Design review of a minibinder against HPr

The target was the phosphocarrier protein HPr, from the Terrabacteria group.

Target sequence: MPEARVILKNPSGLHARPAAVFVQAANGFTADIILQRDGKEANGKSILAVMGLGAKCGTELVIRAEGEDADQALVTLVELVQAGLGEAS

Starting binder sequence: LHVGFLFQQSEVTFYYEVELNDGSDVVVEARYDEDGELYIAAAMFEDSEAPITRRQKRDILAAIRAFQ

Co-folded model of the target and the binder:
């Protein structure tokens, strides 16, 4: 199962609009997307689950993907997180 | 109160960001039931369920319907 580690750099972490940016991008892929934070898991295509992780700025996430487009999903999602999920810092 | 569209998850499930009158921000899951009626299925404040009142739910629904 492909995975990548990335650190949230946007001020709000995985709140409301940053979470929506992530989920919308994840929904564009057929791969299953799982986010992990400190032993918590979330369906990366569910905004409520993603927000429920409680991930803040500076938190390390593991993004796991499985499916036909899993590698492409990881590249896109890592780039979105590294770019700040649409939030200015 | 102010309502901003976040995204559509399915044909019947929509997410909105709502700024309540006290300045707090919640994310609401709005769904259409099988009779076509819109209701608030869930609300989240940060990483936990938001305690919104029946009146707040009514006002949020009215704002969503007008937002279209």
């Amino acid at each position: 199962m492909p995975e990548a580690r990335v650190i949230l750099k946007n001020p709000s972490g995985l709140h409301a609009r940053p979470a929506a940016v992530f989920v919308q991008a994840a929904n564009g892929f057929t791969a299953d997307i799982i986010l992990q934070r400190d032993g918590k898991e979330a369906n990366g295509k569910s905004i409520l689950a993603v927000m429920g992780l409680g991930a803040k700025c500076g938190t390390e996430l593991v993004i796991r993907a499985e499916g036909e487009d899993a590698d492409q999903a990881l590249v896109t999602l890592v780039e979105l997180v590294q770019a700040g999920l649409g939030e200015a810092s | 109160l102010h309502v901003g569209f976040l995204f559509q998850q399915s044909e019947v499930t929509f997410y909105y960001e709502v700024e309540l009158n006290d300045g707090s921000d919640v994310v609401v899951e709005a769904r259409y039931d099988e009779d076509g009626e819109l209701y608030i299925a869930a609300a989240m404040f940060e990483d936990s369920e938001a305690p919104i009142t029946r009146r707040q739910k009514r006002d949020i629904l009215a704002a969503i319907r007008a937002f279209q």

All structures and binding effects described here were computed, and none were measured.

The first design made the substitution Q9T in the binder's first strand, and predicted binding to HPr was lower. Q9 had only brushed target V23, N27 and K45, and T9 kept no stable contact. Threonine was probably too short to reach this edge of the site. The starting binder remained the template, meaning the best design so far and the basis for the next.

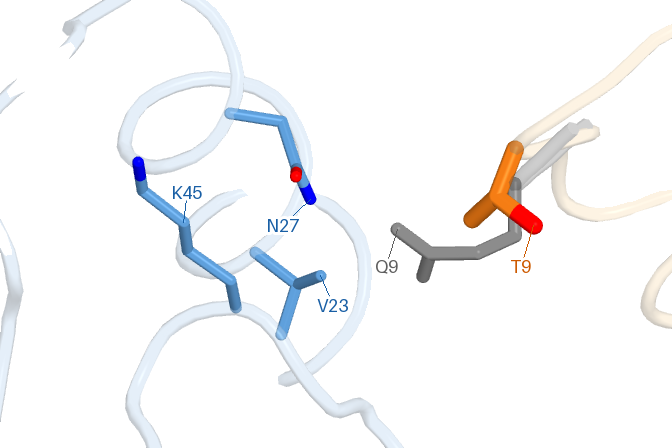
Q9T beside target V23, N27 and K45, with the old side chain in gray, the new one in orange and target residues in blue. Each close-up shows one of several predicted models, with close polar atoms joined by dashes; some don't hold up in repeat predictions, and the text doesn't count them.

F7Q, on the same strand, had essentially no effect on predicted binding. The phenyl ring had rested against target A20, V23, Q24 and I47, whereas glutamine only grazed V23, Q24, N27 and I47. Elsewhere, binder V27 gained packing against target L48, and binder E46 formed hydrogen bonds to target H15 and the A16 backbone, while binder D47 left target G52 and G54. The new contacts may have offset the loss of the ring. The template kept F7.

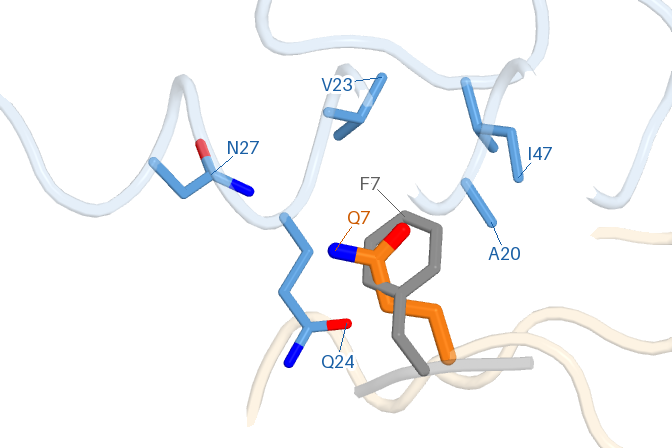
F7Q with target A20, V23, Q24, N27 and I47.

The E46I variant, altered in the loop after the fourth strand, was predicted to lose much of the template's affinity. E46 had made only light contact with target H15 and M51, yet with isoleucine the binder could not be placed reliably on HPr. Those light contacts did not explain so large a loss, although removing a side chain able to accept hydrogen bonds may have mattered. E46 was retained.

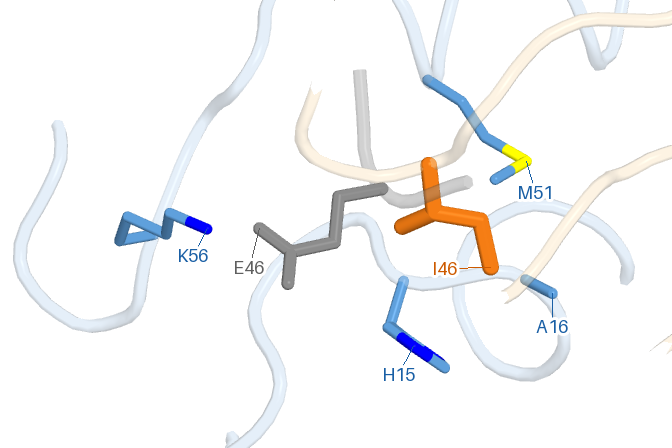
E46I with target H15, A16, M51 and K56.

Binding was next modelled for E29W, in the third strand, and the result was a large loss relative to the template. E29 had sat just within reach of target L48, and the variant had no dependable bound arrangement. Tryptophan might seem a natural partner for leucine, but either its bulk or the removal of the charge could have been harmful. The substitution was dropped.

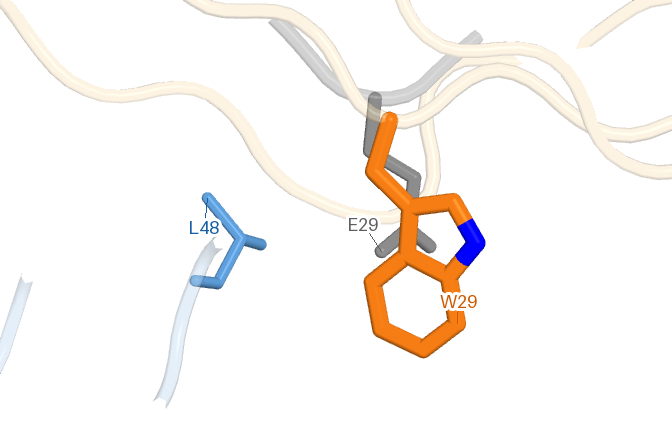
E29W with target L48.

For R54E, in the binder's helix, predicted binding was much higher. Neither residue held a lasting contact with HPr. At the interface, binder V27 gained target L48, and binder E46 gained hydrogen bonds to target H15 and the A16 backbone. Binder Y15 lost target L48, and binder D47 lost target G52 and G54. Much the same rearrangement had accompanied F7Q without a net benefit, so the contacts alone did not establish the cause. Reversing the charge may have eased repulsion within a basic stretch of the helix, or improved longer-range electrostatics. This design became the template.

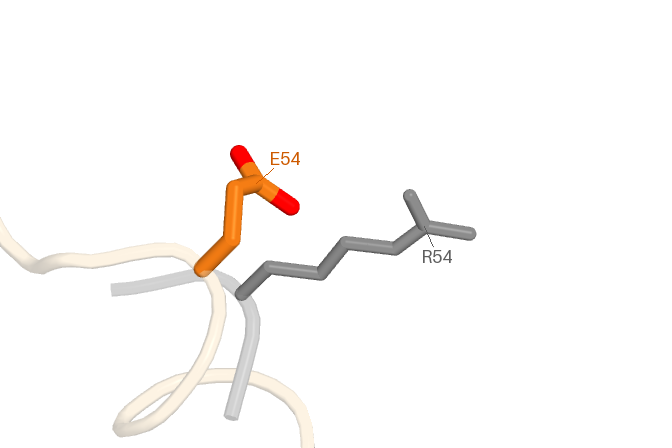
R54E, with the old binder laid onto the new pose and no target residue near enough to draw.

Combining Y15I in the second strand with V27L and E29R in the third was predicted to be strongly unfavorable. Y15 had lain against target I47, V27 against target A16, L48 and M51, and E29 at the fringe of L48. The variant gave no trustworthy complex. Reshaping two packing residues could have spoiled the fit to this nonpolar patch, but their effects could not be separated from the charge reversal. None was carried forward.

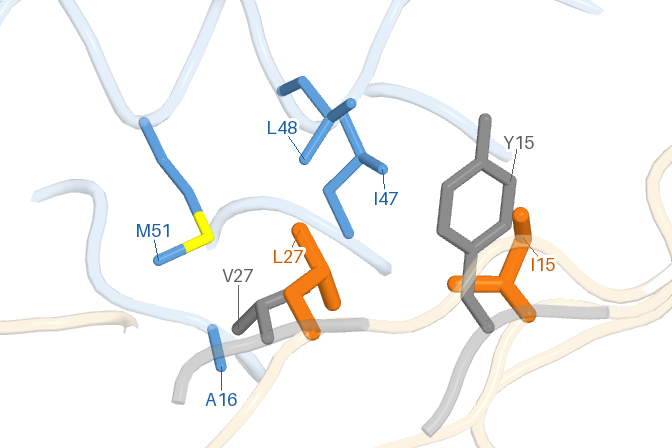
V27L and Y15I with target A16, I47, L48 and M51.

The G4E variant, changed in the first strand, was predicted to lose a great deal of affinity. Glycine had made no persistent contact, and the glutamate formed a salt bridge with target R17. However, the earlier rearrangement was undone: binder E46 lost its hydrogen bonds and binder V27 lost target L48, while binder Y15 and D47 recovered their former packing. One possible cause was crowding of negative charge, since binder E17 also lay near target R17. The template was unchanged.

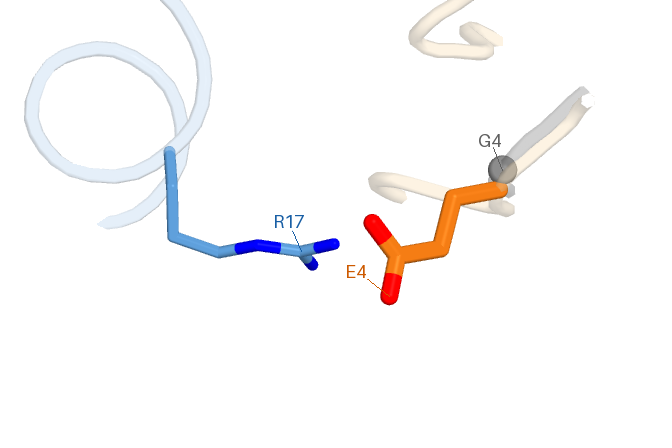
G4E with target R17.

When binding was computed for I40L, in the fourth strand, the result was about level with the template. Neither side chain engaged HPr consistently, and no contacts changed elsewhere, as would be expected of a conservative exchange away from the interface. The template kept I40.

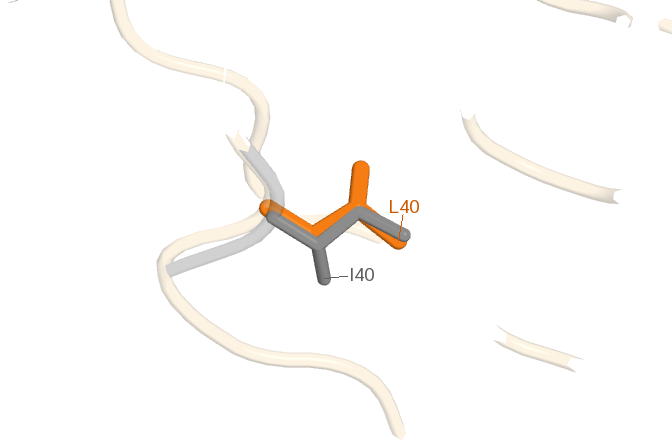
I40L, with no target residue near enough to draw.

For E17L, in the second strand, predicted binding was higher. Binder E17 had formed a salt bridge with target R17 in the starting design, but in the template it only packed against target A16. Leucine packed against both A16 and R17. Binder E46 also exchanged its hydrogen bond to target H15 for a packing contact. Leucine plausibly suited the alanine methyl group and the aliphatic stem of the arginine, without the cost of partly burying an unpaired carboxylate. E17L joined R54E in the template.

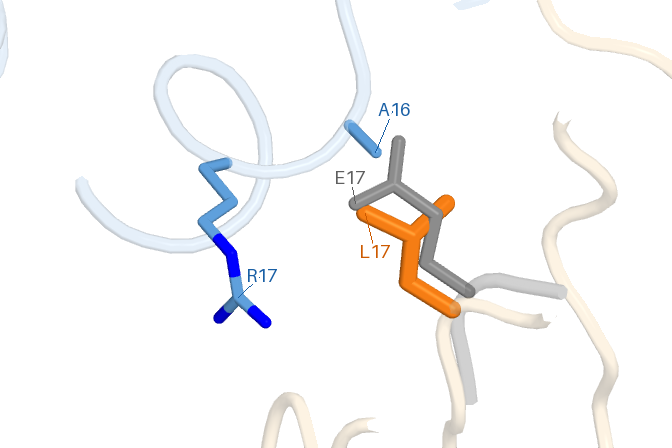
E17L with target A16 and R17.

The loop substitution D47T was computed to be unfavorable. In the current template, D47 formed a hydrogen bond to target H15, which threonine only skimmed. The carboxylate probably offered the histidine a better partner, in charge or geometry, than a hydroxyl on a branched side chain. D47 stayed.

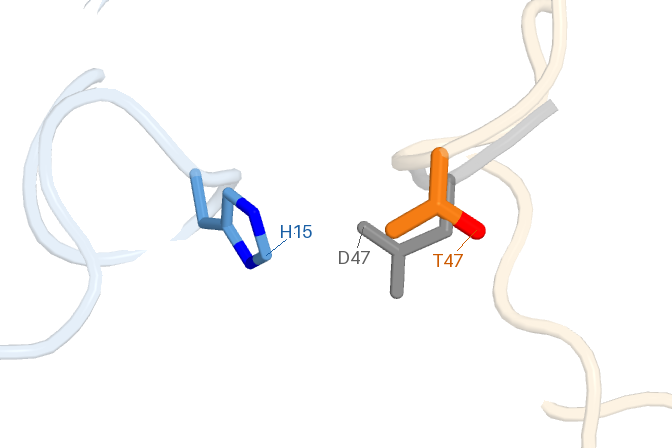
D47T with target H15.

The variant carrying F5Q, Q9N and M44D was expected to bind far more weakly than the template. Binder position 5 remained in marginal contact with target R17, and N9 preserved the hydrogen bond that Q9 now made to target N27. The clearest change was in the fourth strand, where M44 had packed against target L48 and M51 and aspartate scarcely reached L48. Target A16 also gained contact with binder L6 and lost packing from binder E46. A short, charged residue facing a hydrophobic surface was the likeliest cause, though M44D was not tested alone. All three were discarded.

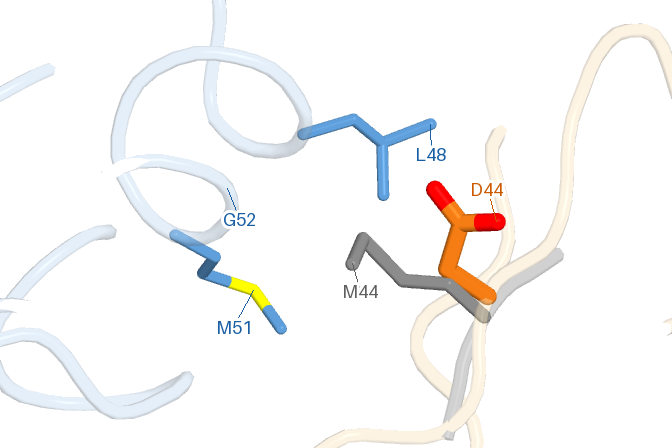
M44D with target L48, M51 and G52.

Modelling the binding of F7I gave a large loss relative to the template. Isoleucine still packed against target A20, V23 and I47, but no longer against Q24, and the binder shifted on HPr. Binder F5 moved onto target A20, V21 and Q24. Meanwhile, binder L6 lost target R17, binder V27 lost target L48, and binder Q9 lost its hydrogen bond to target N27. Since glutamine had been tolerated here in an earlier template, the trouble may have been isoleucine's branched shape and the accompanying shift, more than the missing ring. F7 was kept.

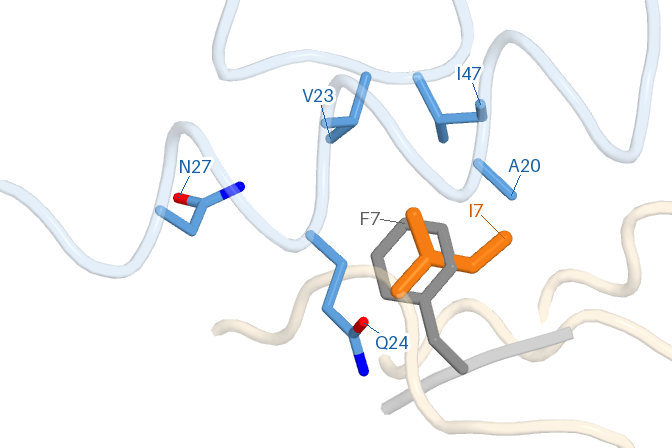
F7I with target A20, V23, Q24, N27 and I47.

For F5L, L6K and F7S together, predicted binding was much lower. F5 had lightly touched target R17, L6 had packed against it, and F7 had covered target A20, V23, Q24 and I47. With all three replaced, no convincing binding mode emerged. Lysine may have been repelled by the arginine, and serine would cover little of the surface beneath the ring, but the individual effects were unresolved. The template stood.

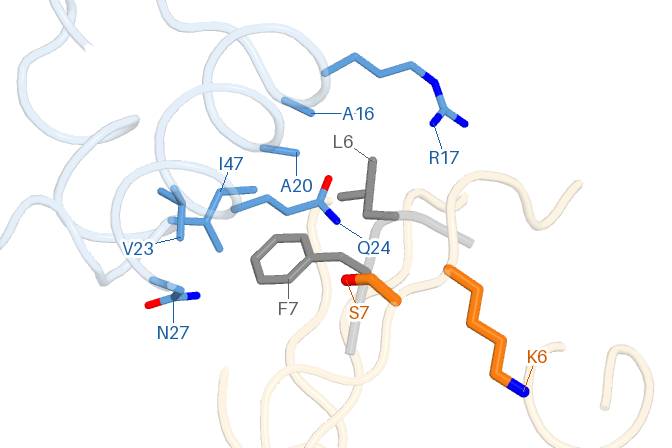
F7S and L6K, with the variant laid onto the earlier design's pose, beside target A16, R17, A20, V23, Q24, N27 and I47.

G4E combined with S24Q in the third strand and A50E in a loop was predicted to be favorable. G4 had been just touching target R17, and E4 again formed a salt bridge with it. Binder positions 24 and 50 had no sustained contact with HPr before or after. Binder M44 gained target G52, and binder L6 lost its packing against target R17. Unlike the earlier G4E design, this one had leucine at binder position 17, which may have let E4 pair with the arginine without a competing acid. S24Q or A50E could also have contributed, so the gain belonged to the set. All three entered the template.

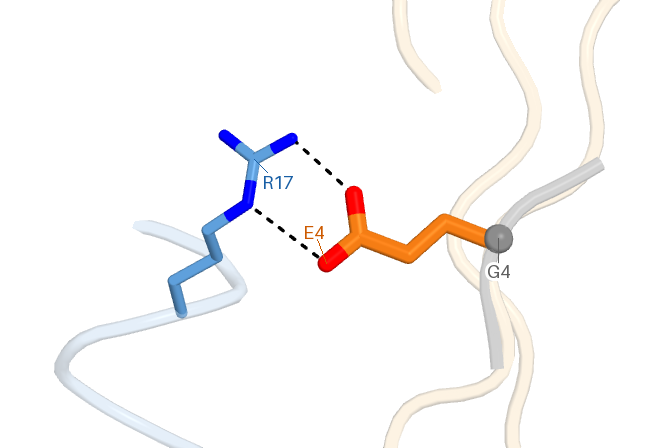
G4E with target R17.

The E29V variant was predicted to lose substantial affinity. Valine packed against target L48, which glutamate had only grazed, and binder E46 gained target M51. However, binder F7 lost target I47, binder M44 lost target G52, and the hydrogen bond from binder Q9 to target N27 disappeared. Closer packing at one point appeared to come at the expense of the wider fit, and the substitution was not kept.

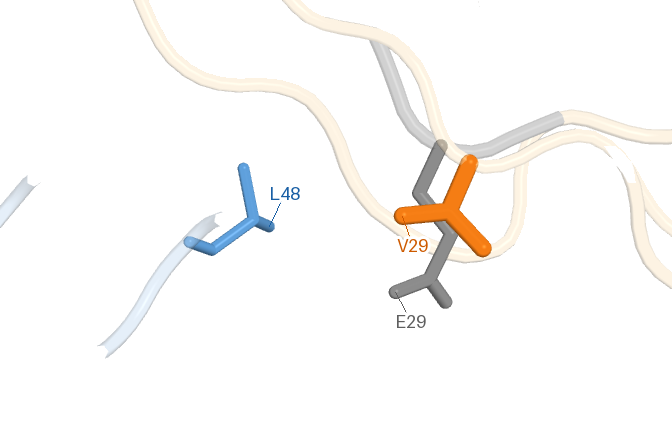
E29V with target L48.

Binding was also computed for E29V together with D25N in the third strand and A66R in the helix, and the result was a large loss against the template. Binder positions 25 and 66 had no regular contact with HPr in either form. V29 again packed against target L48, while binder F7 again lost target I47 and binder M44 lost target G52. The repeated pattern suggested that E29V was enough to explain the loss, although the other two substitutions also made the binder less negative. None was adopted.

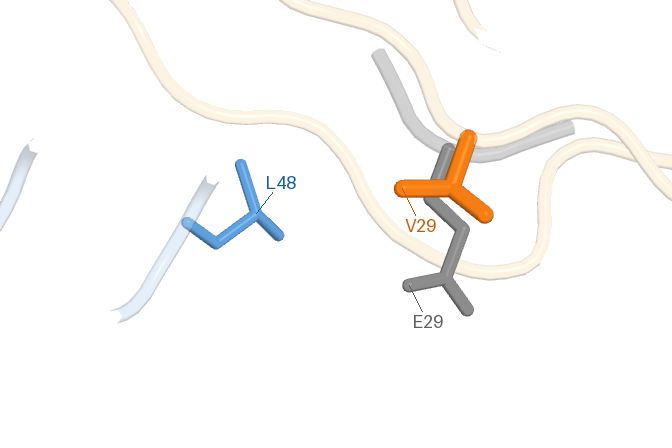
E29V beside target L48.

For V27N, E29F and E46T together, predicted binding was far lower. V27 had been nestled among target A16, I47, L48 and M51, with E29 at the edge of L48. E46 had packed against target H15 and A16 and formed a hydrogen bond to the A16 backbone. The variant's position on HPr was too uncertain to assign contacts. A polar amide probably suited valine's nonpolar surroundings poorly, but other substitutions at positions 29 and 46 had been damaging alone, so no single cause could be identified. The template was retained.

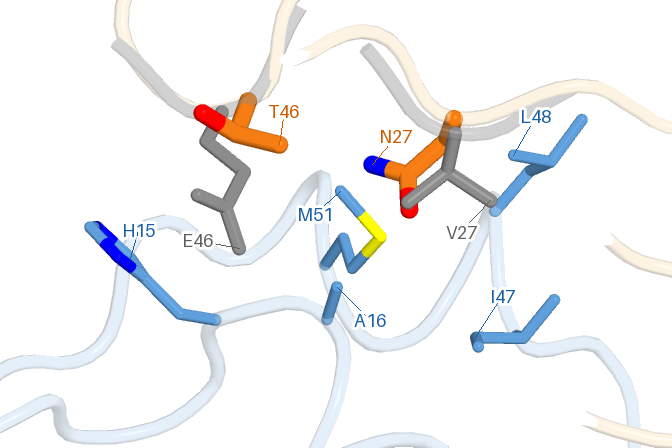
V27N and E46T, with the variant laid onto the earlier design's pose, beside target H15, A16, I47, L48 and M51.

The best design overall carried G4E, E17L, S24Q, A50E and R54E. It was predicted to bind far better than the starting binder, and its interface was modelled with confidence.

Final binder sequence: LHVEFLFQQSEVTFYYLVELNDGQDVVVEARYDEDGELYIAAAMFEDSEEPITERQKRDILAAIRAFQ

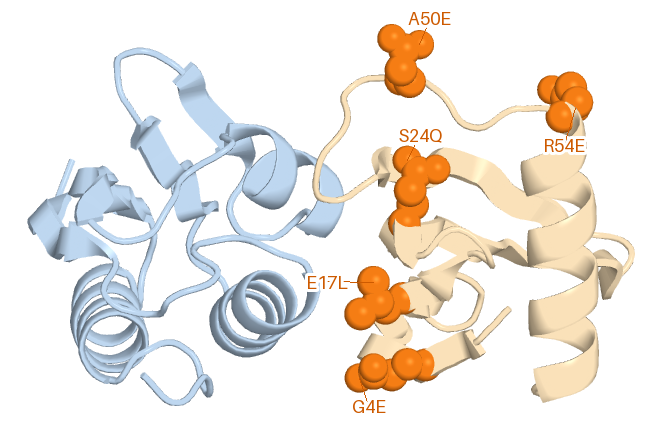
The whole final complex, with HPr in pale blue, the binder in pale orange and side chains that differ from the start as orange spheres.

The predictions favored a binder sheet that laid largely nonpolar side chains across HPr's helices. Binder F7 covered target A20, V23, Q24 and I47, with binder Y15 also on I47. The compact binder V27 met target A16, I47, L48 and M51, and the flexible binder M44 met target L48, M51 and G52. Positions 15, 27 and 44 were changed only in combinations, so their preferences were less certain. At binder position 17, leucine was preferred to glutamate against target A16 and R17.

Around that core, the predictions favored polar side chains with suitable reach: binder Q9 for target N27 and the K45 backbone, and the acidic binder E46 and D47 for the target's A16 backbone and H15. Binder E4 paired with target R17, but was part of an improvement only alongside E17L, S24Q and A50E. Glutamate was also preferred at binder positions 29 and 54, despite little or no direct contact. The changes to avoid, by these predictions, were isoleucine at binder position 7 or 46, threonine at 9 or 47, hydrophobic replacements for E29, and probably polar or charged residues at 27 and 44.